# Fitting a nanobody to a helical face of a HIT protein

A helix that mixes greasy and charged side chains poses a chemical problem: a binder has to cover the nonpolar surface while leaving nearby charges either paired or in water. Our target, a histidine triad (HIT) protein from Sutterellaceae, presents such a helix, with alanines and leucines set among aspartate, glutamate, lysine and arginine.

Target sequence: MSENCPLCALPAGQILWQDELVCVINPGENRIPGFTRVVLKKHIAEMSALSEKERIHVMNAVNAVETLMLRMMRPDKVNLASLGNMVPHLHWHVIPRWKNDPWFPDSVWSAARRSDNAADTKARQLLAEQFFKALPRALNAAFQ

Starting nanobody: EVQLVESGGGLVQAGGSLRLSCVASGITIENGVLAWYRQPPGNERDWVATIHLDRAAYADSVKGRFTVSRDNAKNTLYLQMNSLEPEDTATYYCWDYFRRIWGQGTLVTVSS

Co-folded model of the target and the binder:
């Protein structure tokens, strides 16, 4: 299971913050500015296999990412998704959503309903840069 | 009431420079996401530049020639346009992402 797992080694993308249990990354999803993953360091597929303390820790990290995303990027909604069918190694997607994004109200894994709004995409990319810069401090504060 | 008012447009010869201003009222622009767009005659609006905090991004056609900046004390967004070309002829608009508002525009004409 950990053999050839892309999340067991150092995850692809930019590491934004990590502690002993989780790694928070920017996977580089340019069409979805601000798309963030909270990756468990252990090769464990399901939340129910974690201790209660570990589950709380993971979700505290997820909630810290979501809270900062809401404040700095002001999306219409945030989607939280674990999934893991392709990579059965626990990770949470934290996804900013807007009513005019290509997929709304469907998931970002569905067929697009509309084209990108070029003006909004440029703005959201700059917002995402500042959001990613601020994440380490926000995550440090959440675990004090 | 929130308003964006552009100024500084005019007629300039190719190779010249202009600085456009966009004065915001009813909002503070310091933490905003502000942009410049332009609409060439008979065409759609094209993105020119966007600024948020200490970061700016530019369309490829204007990189190295145009600079977006702001003065938070004056609540004003600027576009410094250097090495102007006839293809830069357009009405220039400022735009506020969070409020979804456009200014009225200022016309820039670059003669060959």
């Amino acid at each position: 299971m950990s053999e050839n797992c892309p999340l067991c080694a150092l995850p692809a993308g930019q590491i934004l913050w990590q502690d002993e249990l989780v790694c928070v990354i920017n996977p580089g999803e340019n069409r979805i500015p601000g798309f963030t993953r909270v990756v468990l360091k252990k090769h464990i597929a399901e939340m129910s296999a974690l201790s209660e303390k570990e589950r709380i820790h993971v979700m505290n990290a997820v909630n810290a990412v979501e809270t900062l995303m809401l404040r700095m990027m002001r999306p219409d909604k945030v989607n939280l998704a674990s999934l893991g069918n392709m990579v059965p190694h626990l990770h949470w997607h934290v996804i900013p959503r807007w009513k005019n994004d290509p997929w709304f109200p469907d998931s970002v894994w569905s067929a697009a309903r509309r084209s990108d709004n070029a003006a909004d995409t440029k703005a959201r990319q700059l917002l995402a840069e500042q959001f990613f810069k601020a994440l380490p401090r926000a995550l440090n504060a959440a675990f004090q | 009431e929130v308003q964006l008012v552009e100024s500084g447009g005019g007629l300039v010869q190719a190779g010249g420079s202009l600085r456009l201003s966009c004065v915001a009222s009813g909002i503070t622009i310091e933490n905003g996401v502000l942009a410049w767009y332009r609409q060439p005659p008979g065409n759609e609006r094209d993105w020119v530049a966007t600024i948020h905090l200490d970061r700016a991004a530019y369309a490829d056609s204007v990189k190295g020639r145009f600079t977006v900046s702001r003065d938070n004390a004056k609540n004003t967004l600027y576009l410094q346009m250097n090495s102007l070309e006839p293809e830069d002829t357009a009405t220039y608009y400022c735009w506020d992402y969070f409020r979804r508002i456009w200014g009225q525009g200022t016309l820039v004409t670059v003669s060959s």

All structures and effects on binding described here are computed, not measured. Residues are numbered sequentially along each chain, not by an antibody scheme.

At the start, the nanobody's CDR2 lies along target Leu126, Leu127 and Gln130, while CDR3 reaches target Asp120, Ala123, Arg124 and Leu127, plus the loop residues Arg74 and Trp98. Each variant is compared with the parent sequence, meaning the best design so far.

## 1. R100Y

R100Y, in CDR3, is predicted to be harmful. Binder Arg100 forms a salt bridge with target Asp120, whereas tyrosine only rests against that residue. A neutral ring is probably a poorer partner for the carboxylate, and the parent sequence stays as it is.

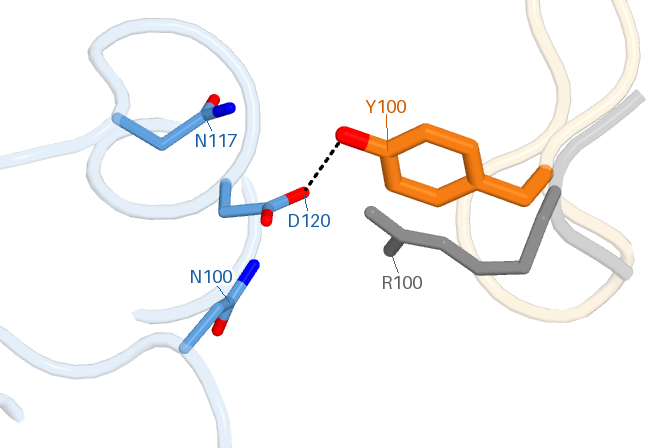
R100Y, with the old side chain in gray, the new one in orange, and target Asn100, Asn117 and Asp120 in blue. Each close-up shows one of several predicted models, with close polar atoms joined by dashes; the text goes by what most predictions agree on, which may be fewer bonds.

## 2. Y97H

The CDR3 substitution Y97H is also predicted to be harmful. Binder Tyr97 hydrogen-bonds to target Trp98 and Arg124 and lies against Asp120, Ala123, Arg124 and Leu127. Histidine keeps only the Ala123 contact. Its smaller ring seems unable to span both the nonpolar patch and the polar groups beyond, so tyrosine is retained.

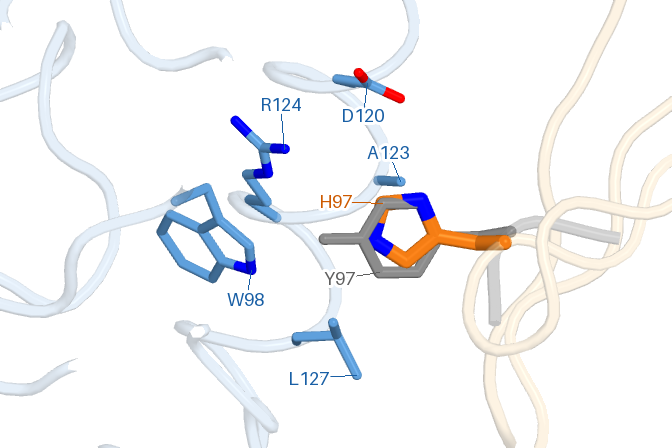
Y97H among target Trp98, Asp120, Ala123, Arg124 and Leu127.

## 3. I51L

I51L, in CDR2, is predicted to be harmless but brings no gain. Either isomer only grazes target Leu126, which may explain the indifference. The hydrogen bond from binder Tyr97 to target Trp98 disappears at no evident cost. The substitution is not adopted.

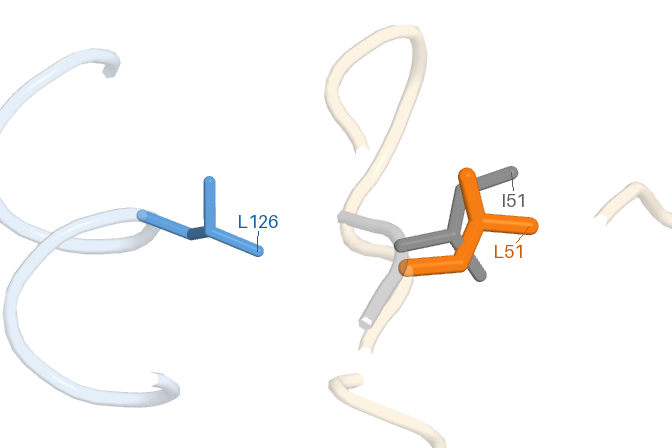
I51L beside target Leu126.

## 4. I51V/Y97D

Together, I51V and Y97D are predicted to be very harmful. The variant cannot be placed reliably on the target and is dropped. Aspartate is the likelier culprit, since it removes a well-packed ring and would bring a negative charge near target Asp120, but the pair does not separate the two effects.

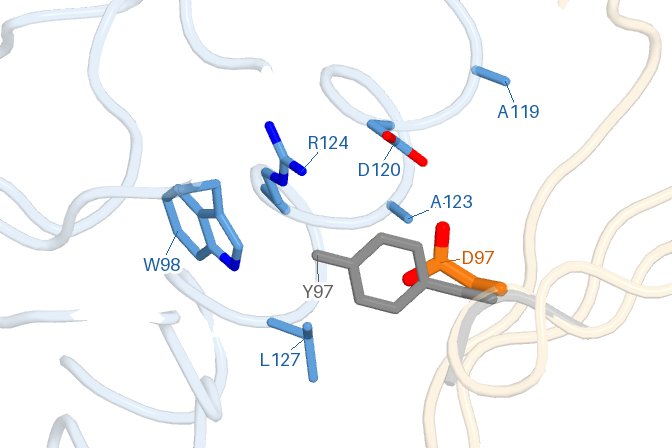
Y97D, with the variant laid onto the earlier design's pose, near target Asp120, Ala123, Arg124 and Leu127.

## 5. T50L

T50L, in CDR2, is predicted to be helpful, and this variant becomes the parent sequence. Binder Thr50 touches only target Leu126, while leucine also reaches Lys122 and Ala123. A nonpolar side chain plausibly suits this patch, including the hydrocarbon stem of the lysine.

Elsewhere, binder Ala57 now meets target Lys122. The gain comes even though binder Tyr37 leaves target Ala119, Tyr97 loses its hydrogen bond to target Trp98, and Arg100 loses its salt bridge to target Asp120.

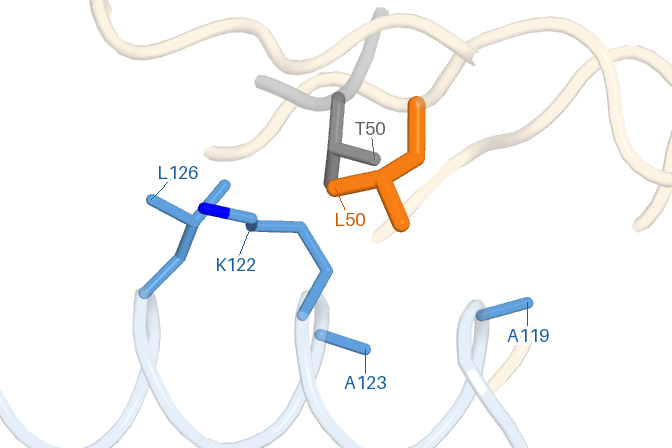
T50L facing target Ala119, Lys122, Ala123 and Leu126.

## 6. L53N/Y97A

The pair L53N/Y97A is predicted to be severely harmful. In the parent sequence, binder Leu53 leans on target Gln130, and Tyr97 touches target Ala123 and hydrogen-bonds to Arg124. No dependable complex emerges for the variant, which is set aside. Losing the ring fits the earlier results at position 97, though Asn53 may contribute.

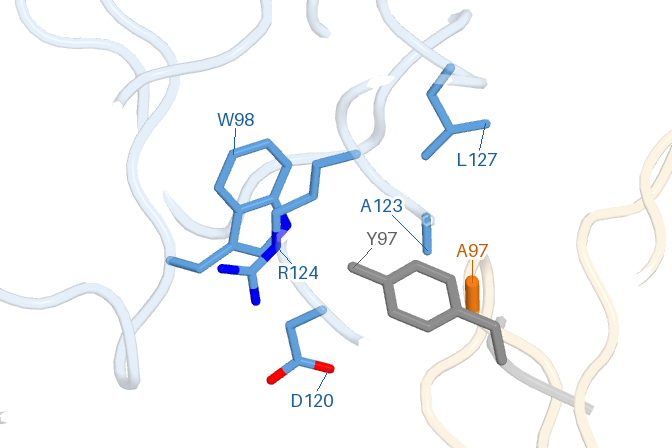
Y97A with target Trp98, Asp120, Ala123, Arg124 and Leu127.

## 7. L50I/F98E

L50I/F98E is predicted to be very harmful and is rejected. Its binding geometry is too uncertain to give contacts. In the parent sequence, binder Leu50 sits on the helix, and Phe98 in CDR3 lies against target Arg74 and Leu127. Glutamate might pair with arginine but would cover leucine poorly. Isoleucine also changes the branching at position 50, so neither substitution can be blamed alone.

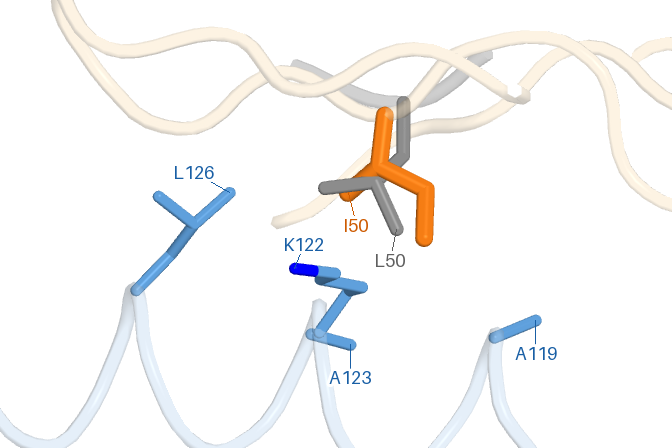
L50I near target Ala119, Lys122, Ala123 and Leu126.

## 8. R100Y

Now made alongside Leu50, R100Y is predicted to be strongly harmful. Binder Arg100 has no stable target contact in this parent sequence, yet replacing it leaves no trustworthy placement of the nanobody. The contacts do not explain so large an effect. Arginine stays.

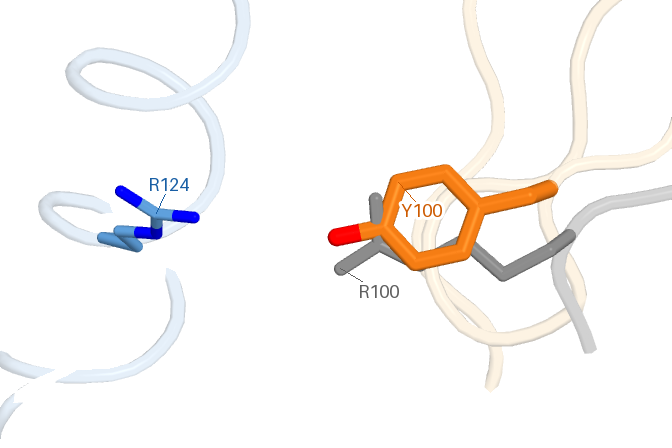
R100Y next to target Arg124.

## 9. H52M/R55N

Combining H52M and R55N in CDR2 is predicted to be harmful. Binder Met52 keeps histidine's contacts with target Leu126 and Leu127 and adds Gln130. Binder Asn55 still touches target Leu126 but lacks arginine's salt bridge to Glu129. Meanwhile, binder Arg100 pairs with target Asp76, and Leu50 leaves target Lys122. The lost charge pair may matter, but its share is unknown. Neither substitution is kept.

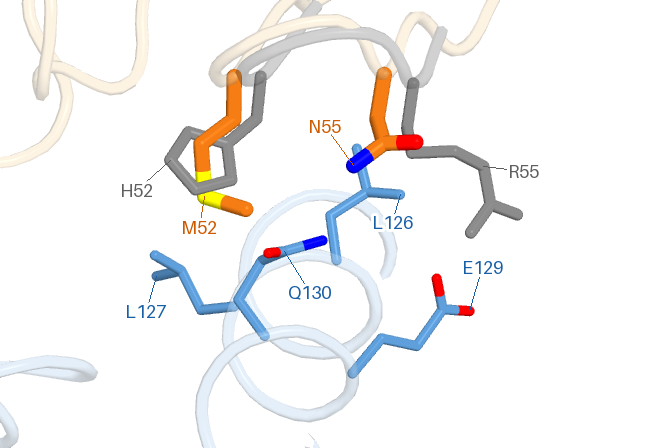
H52M/R55N along target Leu126, Leu127, Glu129 and Gln130.

## 10. A57F/Y97W

A57F/Y97W is predicted to be highly harmful and is discarded. In CDR2, binder Phe57 adds target Leu126 to alanine's contact with Lys122. Binder Trp97 still touches target Ala123 but lacks the hydrogen bond to Arg124. Binder Leu50 and His52 lose target Lys122 and Leu127, respectively. Binder Arg100 pairs with target Asp76, while Arg99 approaches the like charge of target Arg74. One or both larger rings may push the interface out of register.

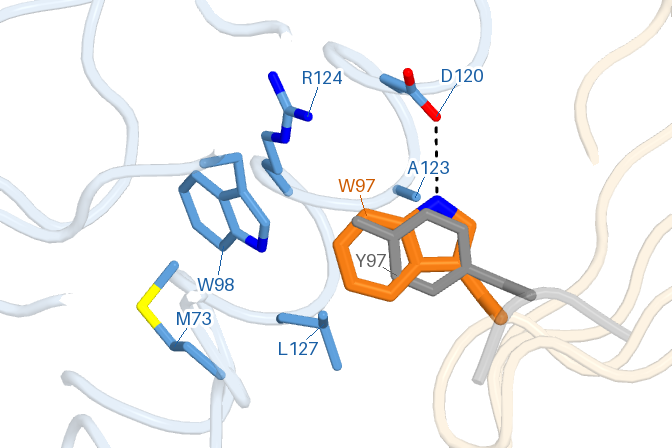
Y97W amid target Met73, Trp98, Asp120, Ala123, Arg124 and Leu127.

## 11. H52M

On its own, H52M is predicted to be harmful, so histidine remains. Both side chains touch target Leu126 and Leu127, but with methionine, binder Leu50 loses its contact with Leu126. The flat ring may fit its neighbours better than a flexible chain does. The harm in variant 9 therefore need not come from R55N.

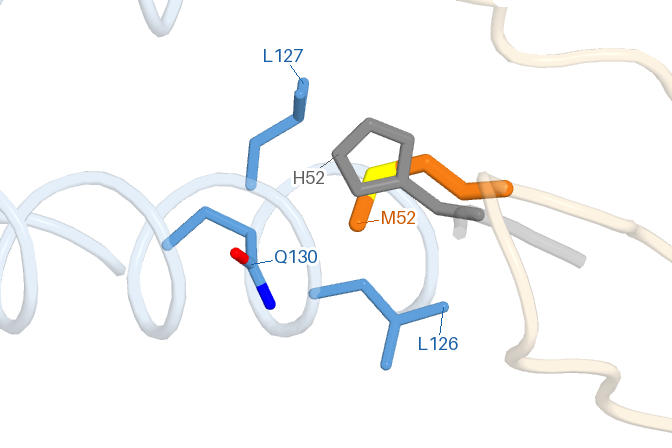
H52M beside target Leu126, Leu127 and Gln130.

## 12. F98N

The prediction for F98N is that it is very harmful. Asparagine gives up the ring's packing against target Arg74 and Leu127 for a hydrogen bond to Gln130. Binder Leu50 also loses target Lys122 and Leu126, and His52 loses target Leu127. New contacts from binder Val33 to target Leu126 and from Arg100 to target Asp76 apparently cannot compensate. The ring, which is retained, may help seat the whole nanobody.

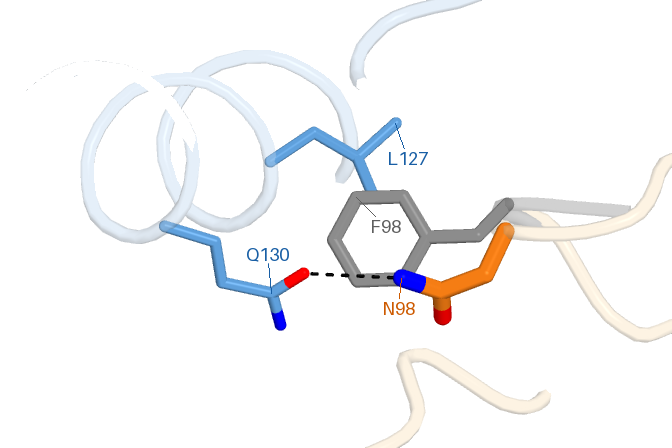
F98N, with the old binder laid onto the new pose, near target Leu127 and Gln130.

## 13. F98I

F98I is predicted to be harmful, though less so than F98N. Isoleucine keeps the contact with target Leu127 and makes a backbone hydrogen bond with Arg74. Binder Tyr97 switches its hydrogen bond from target Arg124 to Asp120, His52 loses target Leu127, and Arg100 engages target Asp76 and the Arg74 backbone. Nonpolar bulk seems to do part of phenylalanine's job, with the flat ring doing it better. The parent sequence is unchanged.

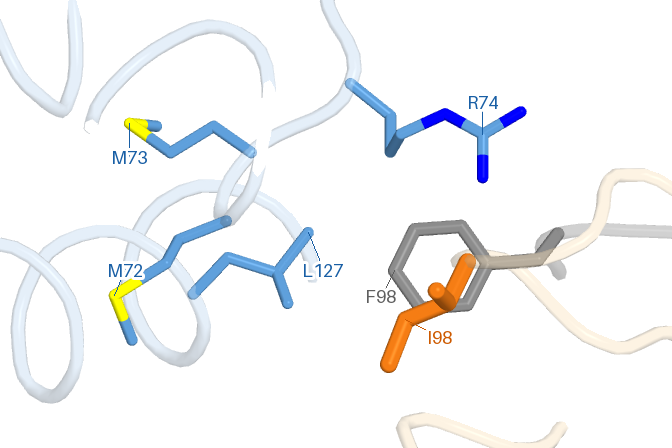
F98I with target Met72, Met73, Arg74 and Leu127.

## 14. L50V/L53M

L50V/L53M is predicted to be helpful, and both substitutions enter the parent sequence. Binder Val50 keeps target Ala123 and Leu126 but no longer reaches Lys122. Binder Met53 touches target Gln130, as leucine does. Binder His52 now also meets Gln130, and Arg100 regains its salt bridge to target Asp120, while Arg55 leaves target Leu126. A smaller residue at position 50 may let the nanobody settle more comfortably, but the credit belongs to the pair.

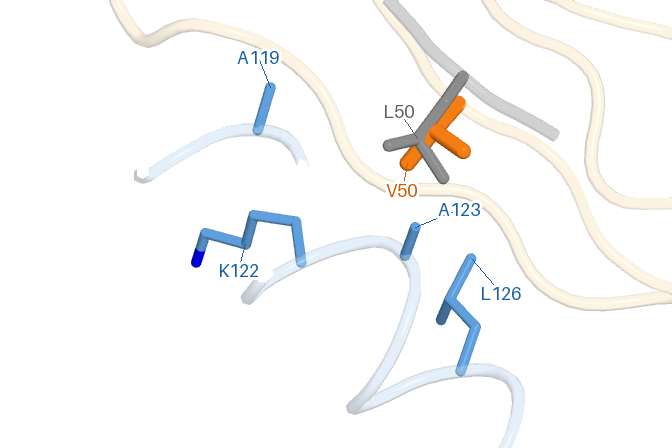
L50V facing target Ala119, Lys122, Ala123 and Leu126.

## 15. A57V

A57V is predicted to be helpful and is carried forward. Binder Ala57 touches only target Lys122, whereas valine also reaches Leu126. Binder Arg55 returns to target Leu126 as well, although His52 loses target Gln130. The gain plausibly comes from covering that leucine more fully with little added bulk.

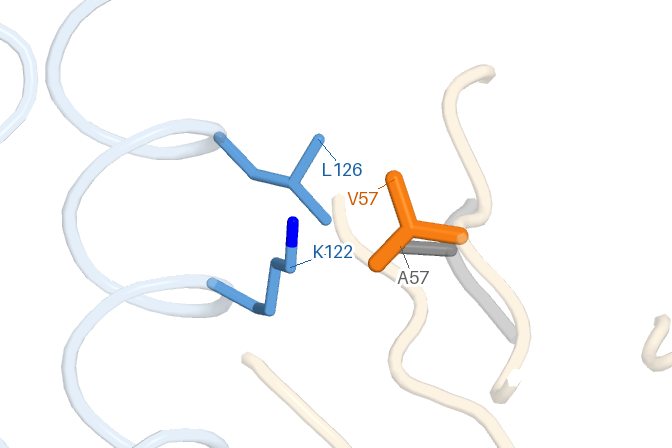
A57V against target Lys122 and Leu126.

## The resulting design

The best design is variant 15, which carries T50V/L53M/A57V relative to the start. It is predicted to bind far better than the starting nanobody, and its interface is modelled with confidence.

Final sequence: EVQLVESGGGLVQAGGSLRLSCVASGITIENGVLAWYRQPPGNERDWVAVIHMDRAVYADSVKGRFTVSRDNAKNTLYLQMNSLEPEDTATYYCWDYFRRIWGQGTLVTVSS

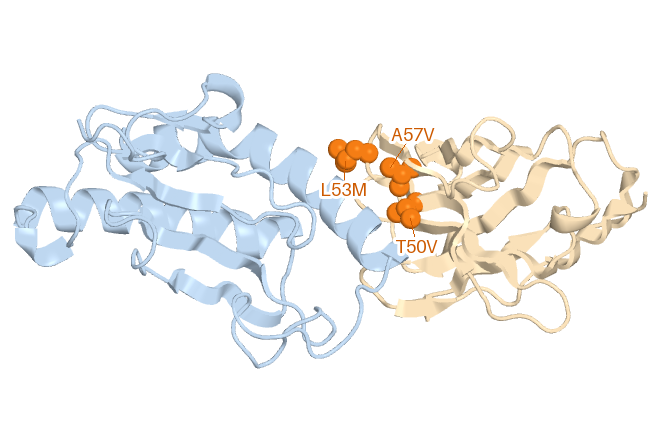
The whole final complex, with the target pale blue, the binder pale orange, and side chains that differ from the start as orange spheres.

## What this target wants from a binder

The predictions favor compact nonpolar side chains over the middle of the helix. Binder Val33 covers target Ala123 and Leu127, Val50 meets target Ala123, and Val57 covers target Lys122 and Leu126. Framework Trp47 rests on target Ala119 and Lys122, although neither it nor Val33 is varied here. Binder Met53, beside target Gln130, is supported only in combination with Val50.

They also favor keeping the binder's rings: Tyr97 to pack along the helix and hydrogen-bond to target Arg124, Phe98 against target Arg74 and Leu127, and His52 across the two target leucines. At the edges, binder Arg100 pairs with target Asp120, and Arg55 with target Glu129, though Arg55 is never tested alone.

The computed outcomes argue against histidine at binder position 97, asparagine or isoleucine at 98, methionine at 52 and tyrosine at 100. Every double substitution that replaces Tyr97 or Phe98 is predicted to be very harmful. The favored approach is to preserve CDR3 and adjust the nonpolar fit of CDR2 in small steps.